# Designing a minibinder against an ApeA N-terminal domain-containing protein

The target was an ApeA N-terminal domain-containing protein from Bacillota, and the sequence used may represent one domain of it.

Target sequence: MIDVTNEIKKWDKEFLENENKDILYEIAFFKIFVKFEVFVSKVFIKYASGEGSEEGYIVKRKLAFKDEKHLKVFLKDGNSSFVNYYDKIPKLSKYIFEDKKDPFWLIFSSGSYSSYLNQMKAIRNYIAHESEESKKIYIEDVLRERSFVYPFEYLGKMNSKRGKTNYSILVGNILEMMNLLSDPASFLGDEDIKVKEIIQSKASSKV

Starting binder, 68 residues: SDAVEELAKLLKAAGKSDPSSLYSIIRELVRPFFRAFDEDDDDEDFLKALSELEQIIKDAIRAADDNS

A model of the two together, with the target as the first chain:
């Protein structure tokens, strides 16, 4: 989490100071998105292994792996990278975690986040591949009815209704999802009585 | 590695000869690098290489601006 946050802060400063920055949006977005994928993968392994969140919340599991090494071997399947690893999580999380207690599914399938994740993947795939298929998906999911612009131009473009660049909107959604994934107790409800007791105790001591 | 060094040489030369074309050249050269990253099994080593590429591009942009 702090690695992604530090990357975002660095680029926020860069884009304030550099007038010839448009091509840097592709690098910034790609780097931030890769670090986000690594973060999600690390948090997934943590919770799937039975480790609690920072606040001590234990995500309920349907399927328990022997240990973290066994889970990683299962996920790597000989061909995986952090990118491929990330892409497997939405399917695998449904088998591992209780349906109503799966933080990955709850966050990634929510309407707003699902739409932004589709846009981010379309941008990343078009940057990486420039195939006719990836271009078509980018046009359909990101540009829609707007005139064609390359991803670096799109990312730097101001969304006048939001007062932010498209880059800043996407990165803001990354930060929101990371915060939720780091603190699943915040949205998983009363079945977290043990976590709530720990939080209440710590609030009086200010640790 | 050797690919990052070759990119640095090309970007440096482009920045000196035609600053206005530099952005188009960077875009065309960076895309294959992103594609190679997508296939890399060692994300930490690749993130380090991407940070080196980032700095090379920033330096090339600055060199182009200084020559104008």
């Amino acid at each position: 989490m702090i690695d992604v946050t530090n990357e975002i802060k660095k680029w926020d400063k860069e884009f304030l100071e550099n007038e010839n920055k448009d091509i840097l949006y592709e690098i910034a977005f790609f780097k931030i998105f890769v670090k986000f994928e690594v973060f999600v993968s690390k948090v997934f392994i943590k919770y799937a292994s039975g480790e609690g969140s920072e606040e001590g919340y234990i995500v309920k599991r349907k399927l328990a792996f022997k240990d973290e090494k066994h889970l990683k071997v299962f996920l790597k399947d000989g061909n995986s990278s952090f990118v491929n690893y990330y892409d497997k999580i939405p399917k695998l999380s449904k088998y591992i975690f209780e349906d109503k207690k799966d933080p990955f599914w709850l966050i990634f399938s929510s309407g707003s986040y699902s739409s932004y994740l589709n846009q981010m993947k379309a941008i990343r795939n078009y940057i990486a591949h420039e195939s006719e298929e990836s271009k078509k998906i980018y046009i359909e999911d990101v540009l829609r009815e707007r005139s064609f612009v390359y991803p670096f131009e799109y990312l730097g473009k101001m969304n006048s209704k939001r007062g932010k660049t498209n880059y800043s909107i996407l990165v803001g959604n990354i930060l929101e999802m990371m915060n939720l994934l780091s603190d699943p107790a915040s949205f998983l409800g009363d079945e977290d009585i043990k976590v709530k007791e720990i939080i209440q105790s710590k609030a009086s001591s200010k640790v | 590695s050797d690919a990052v060094e070759e990119l640095a040489k090309l970007l440096k030369a482009a920045g000196k000869s035609d600053p206005s074309s530099l952005y188009s050249i960077i875009r065309e050269l960076v895309r294959p690098f992103f594609r190679a990253f997508d296939e890399d099994d060692d994300d930490e080593d690749f993130l380090k290489a991407l940070s080196e590429l980032e700095q090379i591009i920033k330096d090339a942009i600055r060199a182009a601006d200084d020559n104008s």

The site was mostly helical. Target Ile23, Leu24, Ile27, Phe30 and Val34 formed a nonpolar strip, bordered by charged side chains and a second patch running from Arg124 to Glu130. All structures and binding effects described here were computed, and none was measured.

Each trial made replacements in the binder and was compared with the reference, the best design up to that point. The first reference was the starting binder, which could not be placed reliably on the target.

## The binder's second and third helices

Trial 1 made Phe34→Leu/Asp65→Gln, in helices 2 and 3 respectively, where no original contacts could be assigned. The predicted effect was neutral. The binding mode stayed uncertain, so little could be learned about either position.

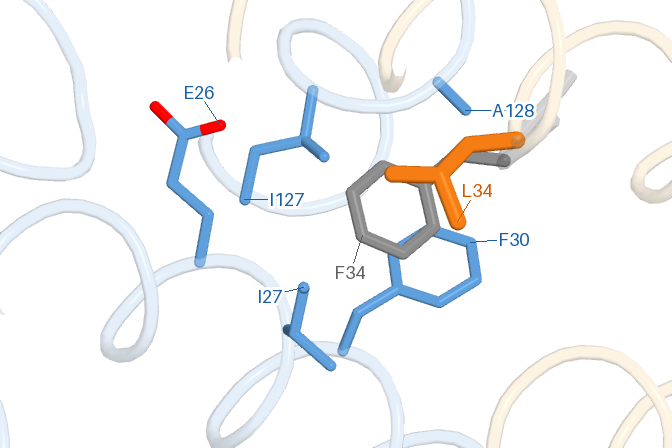
Phe34→Leu near target Ile27, Phe30 and Ile127, with the old side chain gray, the new one orange and target residues blue. In every panel, a dashed line is a polar contact in that particular model; some don't hold up in repeat predictions, and the text doesn't count them.

Trial 2 combined Tyr23→Phe/Glu54→Asp, removing a hydroxyl from helix 2 and shortening an acid in helix 3, neither with known partners. Here the predicted effect was negative. With the placement still unresolved, contacts offered no explanation.

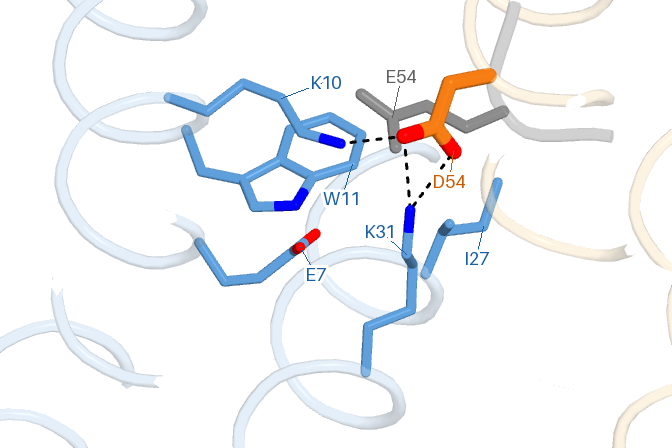
Glu54→Asp near target Lys10, Trp11 and Lys31.

Trial 3 put amides into helix 3 with Ile61→Gln/Asp65→Gln, again at positions without defined contacts. The predicted effect was about nil, and the starting binder remained the reference.

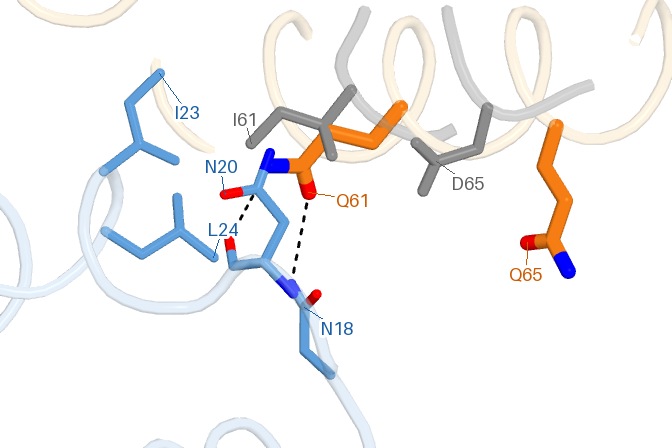
Ile61→Gln/Asp65→Gln near target Asn18, Asn20, Ile23 and Leu24.

Trial 4 tried Phe37→Tyr/Asp38→Phe/Asp65→Gln, changing two neighbors in helix 2 along with the helix 3 acid, all without established partners. The predicted effect was positive, and this design became the reference. A defined interface emerged: Tyr37 lay against target Phe30 and Val34 and hydrogen-bonded to Glu37, Phe38 met target Arg124, Ala128 and His129, and Gln65 hydrogen-bonded to target Asn18. The rings plausibly anchored helix 2, since Gln65 had brought no gain in earlier combinations, but no replacement was isolated.

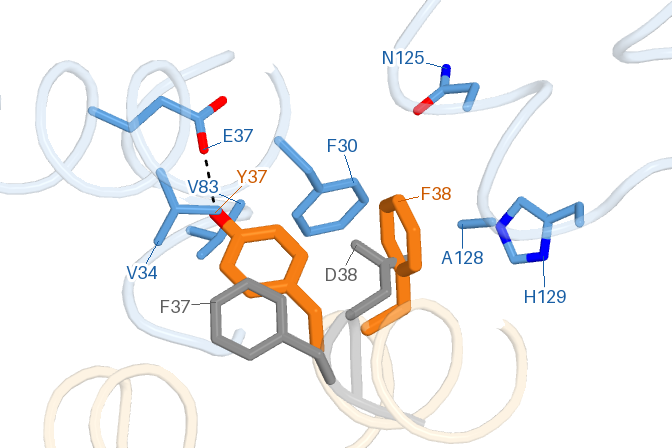
Asp38→Phe/Phe37→Tyr near target Phe30, Val34, Glu37, Ala128 and His129.

## The nonpolar strip and its charged borders

Trial 5 introduced Val30→Lys/Lys58→Ile/Ile61→Gln. Val30 had touched target Ile27, and Ile61 had covered target Ile23 and Leu24. Lys58 had lain along target Trp11 and Leu24, forming a salt bridge with Glu14 despite the nearby Lys10. The predicted effect proved negative. Lys30 paired with target Glu26 and Glu130, and Gln61 hydrogen-bonded to target Asn18 and the Asn20 backbone, but Ile58 kept only target Leu24. The new polar bonds may not have repaid the lost salt bridge and the loss of contact between binder Val30 or Phe34 and target Ile27.

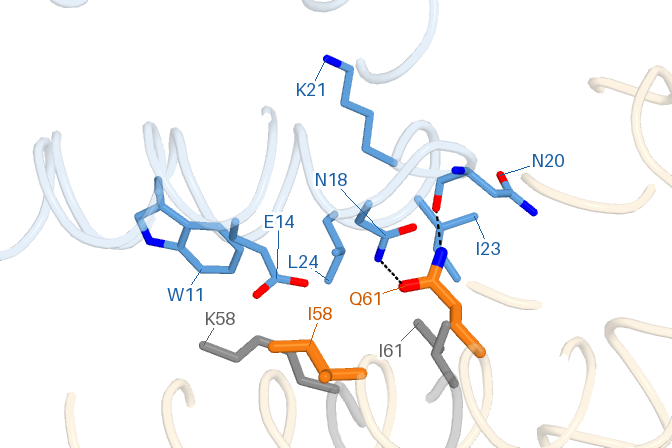
Ile61→Gln/Lys58→Ile near target Trp11, Glu14, Asn18, Ile23 and Leu24.

In trial 6, Arg27→Trp/Lys58→Ile replaced the same lysine and a helix 2 arginine that had paired with target Glu130 and rested against Tyr150. This pair also had a negative predicted effect. Trp27 turned to target Glu26 and Ile127, while Ile58 stayed beside target Trp11, Glu14 and Leu24. Neither could form a salt bridge, a likely cost.

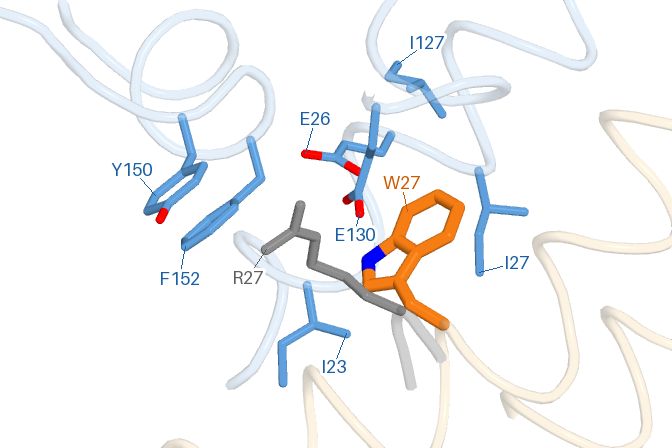
Arg27→Trp near target Glu26, Ile127, Glu130 and Tyr150.

Trial 7 tested Leu50→Phe alone, in helix 3, where the leucine had touched target Lys31. Its predicted effect was negative. The ring additionally reached target Ile27 and Phe30, but binder Lys58 lost target Leu24. The extra bulk perhaps shifted how the helix sat.

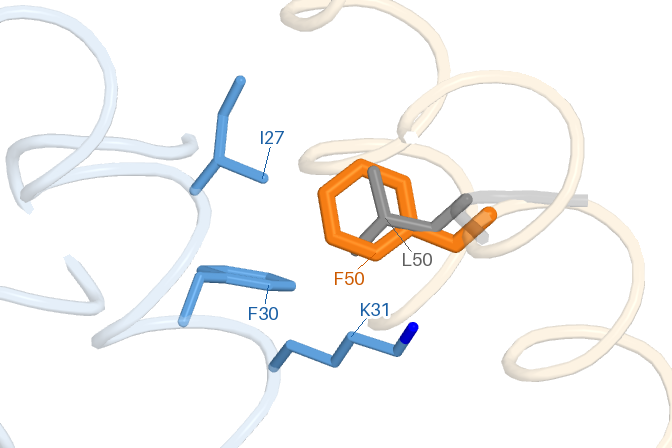
Leu50→Phe near target Ile27, Phe30 and Lys31.

Trial 8 used Arg27→Trp/Arg62→Lys. Arg27 had engaged target Glu130 and Tyr150, whereas Arg62 had only grazed target Glu14. A negative predicted effect followed. Trp27 touched just target Glu26, Lys62 had no lasting partner, and binder Arg35 lost its hydrogen bonds to the target backbone. Both tryptophan designs had abandoned target Glu130 and Tyr150, suggesting a poor fit for that ring.

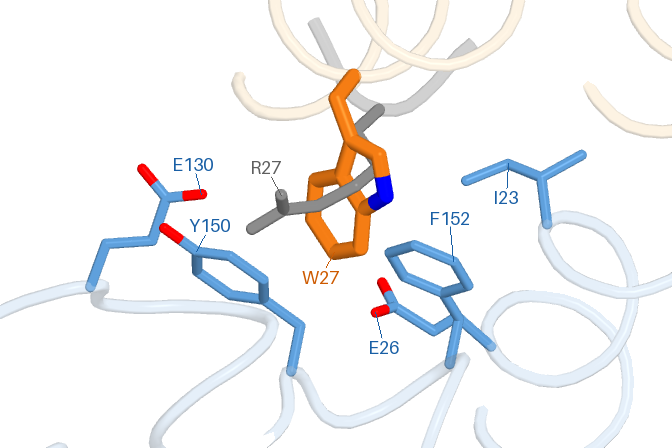
Arg27→Trp near target Glu26, Glu130 and Tyr150.

## The patch around target Ala128 and the adjoining helix

Trial 9 made Arg27→Val/Phe38→Leu/Leu47→Phe. Besides the arginine's link to target Glu130, this involved Phe38's seat on target Arg124, Ala128 and His129, and Leu47's on target Val34 and Lys35. The predicted effect was strongly negative. No reliable placement remained, perhaps because several anchors had changed at once, and their shares could not be separated.

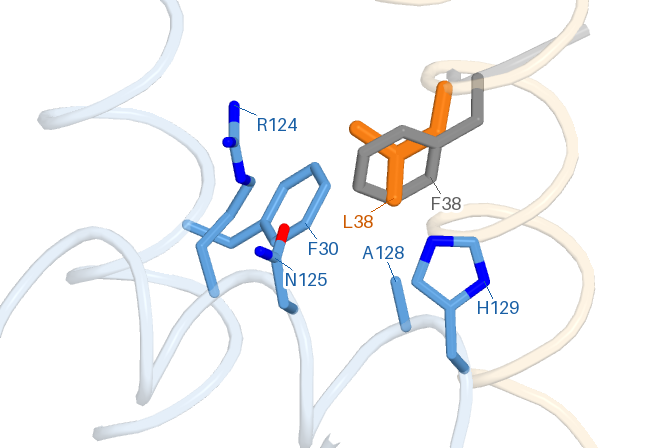
Phe38→Leu near target Arg124, Ala128 and His129.

Trial 10 altered helix 3 with Glu54→Ser/Ile61→Leu. Glu54, though close to target Glu7, had bridged Lys10 and Lys31 and touched Trp11 and Ile27. Ile61 had spanned target Ile23 and Leu24. The predicted effect came out negative. Ser54 hardly reached the target, Leu61 kept only target Leu24, and binder Lys58 lost its salt bridge. A long acid probably suited the space between the target lysines better.

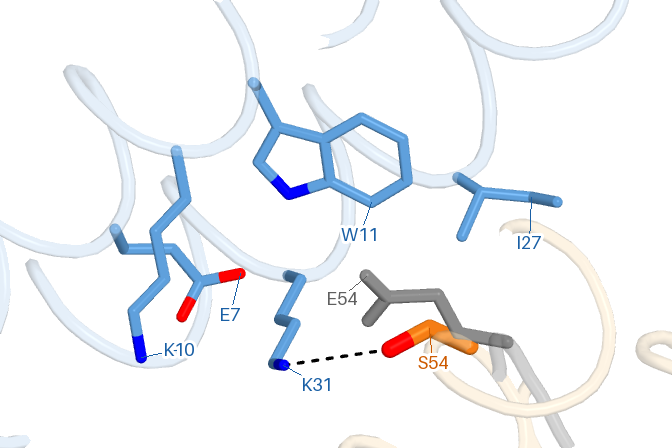
Glu54→Ser near target Lys10, Trp11 and Lys31.

Trial 11 paired Phe34→Leu/Leu47→Arg. Phe34 had sat among target Glu26, Ile27, Phe30, Ile127 and Ala128, and Leu47 beside target Val34 and Lys35. The predicted effect was sharply negative, and the binding mode became uncertain. Leucine may have underfilled the ring's place, or arginine may have been unwelcome beside a valine and a lysine.

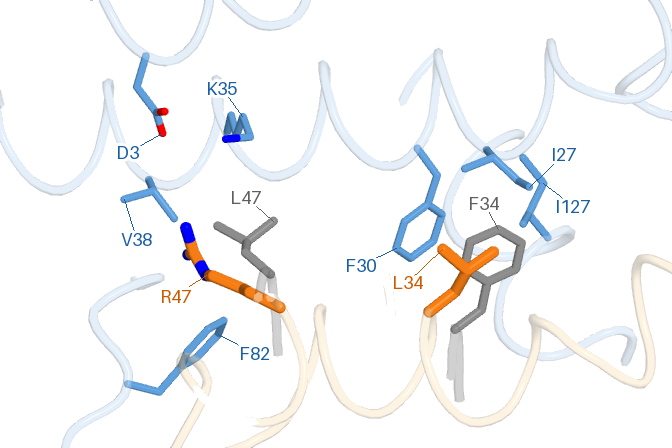
Phe34→Leu/Leu47→Arg near target Ile27, Phe30, Lys35 and Ile127.

Trial 12 made Phe34→Tyr/Ser51→Asp, changing that same ring and a helix 3 serine that had hydrogen-bonded to target Lys31. With a positive predicted effect, it became the reference. Tyr34 retained most of the ring's contacts, Asp51 formed a salt bridge with target Lys31, and binder Tyr37 gained target Phe82 and Arg124. Adding charge complementarity while keeping aromatic bulk was a plausible reason, though neither replacement was tested alone.

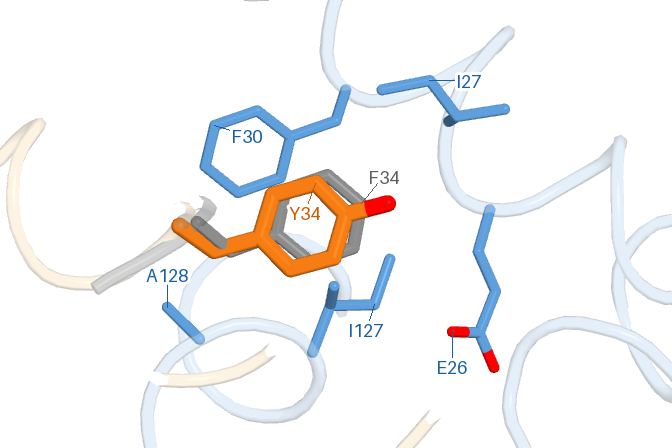
Phe34→Tyr near target Ile27, Phe30, Ile127 and Ala128.

## The loops flanking the site

Trial 13 combined Arg27→Lys/Phe46→His/Glu54→Gln. Arg27 had engaged target Glu130, Tyr150 and Phe152, Phe46 had covered target Phe30 and Val34, and Glu54 had bridged target Lys10 and Lys31. Together they had a negative predicted effect. Lys27 paired with target Glu26 and left the aromatic residues, His46 made no stable contact, and Gln54 offered target Lys31 only a hydrogen bond. Lost nonpolar cover and lost charge could both have mattered.

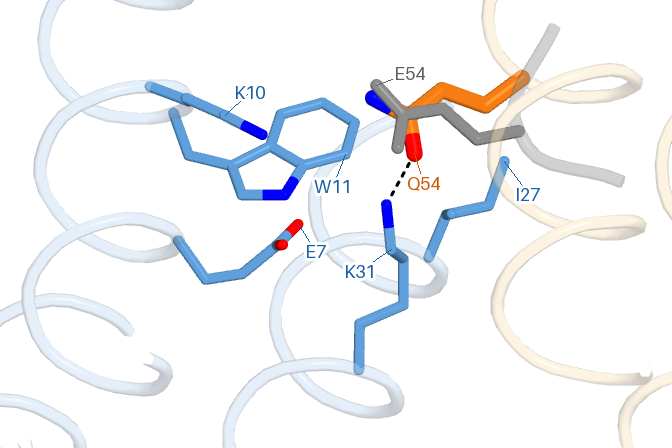
Glu54→Gln near target Lys10, Trp11 and Lys31.

Trial 14 tested Arg27→Tyr by itself, again replacing the partner of target Glu130, Tyr150 and Phe152. The predicted effect was positive, and the tyrosine was carried forward. It kept those partners and hydrogen-bonded to target Glu130, while binder Arg31 moved its salt bridge from target Glu130 to Glu26 and bonded to the Ile127 backbone. Position 27 therefore did not need a charge. Unlike tryptophan or lysine, tyrosine seemed able to satisfy the acid and the aromatic residues together.

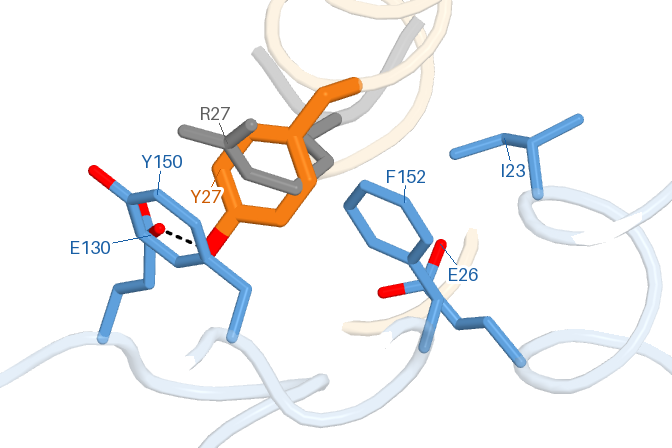
Arg27→Tyr near target Glu130, Tyr150 and Phe152.

Trial 15 made Arg35→Lys/Phe46→Gln. Arg35 had by then only brushed target Ala128 and His129, while Phe46 still covered target Phe30 and Val34. The predicted effect was negative. Lys35 remained marginal, and Gln46 merely skimmed target Ser81 and Val83. As with histidine, a polar residue at position 46 left the nonpolar strip, which probably contributed.

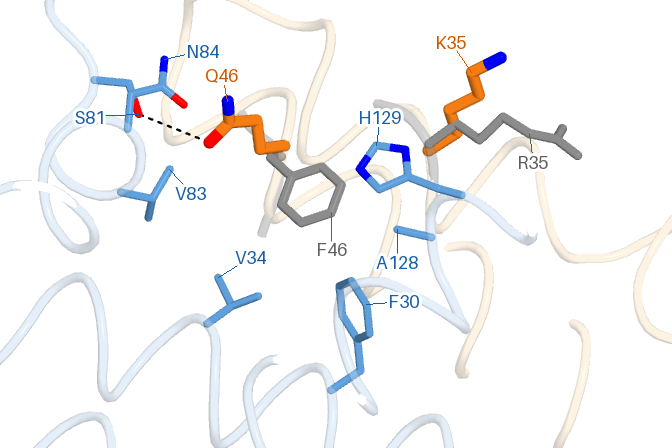
Phe46→Gln/Arg35→Lys near target Phe30, Val34, Val83 and Ala128.

Trial 16 tried Arg35→Asn/Asp40→Ser, replacing that lightly engaged arginine and a loop aspartate with no consistent partner. The pair had a positive predicted effect and entered the reference. Asn35 hydrogen-bonded to the backbone of target Ala128, Ser40 grazed target Ser81 and Phe82, and binder Leu50 gained target Ile27. The short amide may have matched the distance to the backbone, though the serine could also have helped.

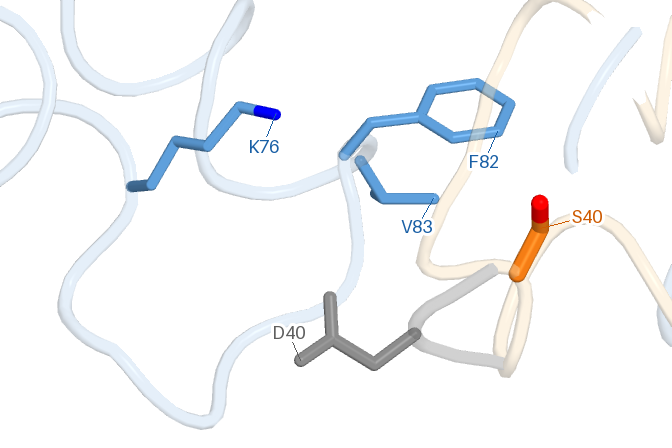
Asp40→Ser near target Lys76, Phe82 and Val83.

Trial 17 introduced Ile26→Met/Leu50→Phe/Ile61→Gln. The old residues had touched the target at Ile23, at Ile27, Phe30 and Lys31, and at Leu24, respectively. Their replacement had a negative predicted effect. Met26 and Phe50 found no new partners, Gln61 made only faint contact, and binder Tyr27 lost target Tyr150 and Phe152. Bulk at position 50 and polarity at 61 may have disturbed the fit.

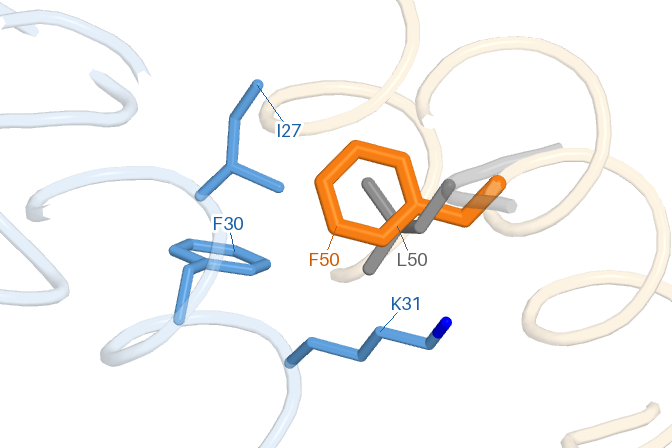
Leu50→Phe near target Ile27, Phe30 and Lys31.

## What the predictions favor at this site

The best design came from trial 16. It carried Arg27→Tyr/Phe34→Tyr/Arg35→Asn/Phe37→Tyr/Asp38→Phe/Asp40→Ser/Ser51→Asp/Asp65→Gln, was predicted to be far better than the start, and had a confidently modelled interface.

Final binder: SDAVEELAKLLKAAGKSDPSSLYSIIYELVRPFYNAYFESDDDEDFLKALDELEQIIKDAIRAAQDNS

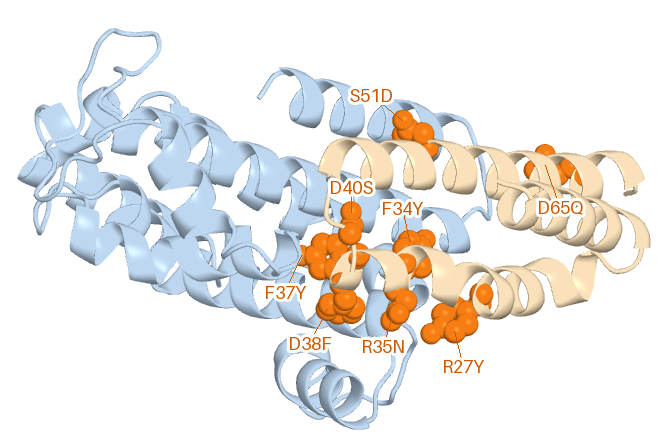
The final complex, with the target pale blue, the binder pale orange and side chains that differ from the start shown as orange spheres.

On binder helix 2, the predictions favored aromatic residues: Tyr34 and Tyr37 around target Phe30, Phe38 at target Ala128 and His129, and Tyr27 at target Glu130, Tyr150 and Phe152. Arg31 and Asn35 supplied hydrogen bonds to the target backbone, while Tyr23 and Ile26 covered target Ile23.

On helix 3, they favored nonpolar Phe46, Leu47, Leu50, Ile57 and Ile61 along the target strip from Val34 to Leu24. Complementary charges lined its edge, with binder Asp51 and Glu54 facing target Lys31, Glu54 also reaching target Lys10, and binder Lys58 facing target Glu14.

The predictions argued against phenylalanine at binder position 50. On evidence from combined replacements only, they also discouraged tryptophan at 27, leucine at 34 or 38, polar residues at 46 or 61, arginine or phenylalanine at 47, and removing the charge at 54 or 58.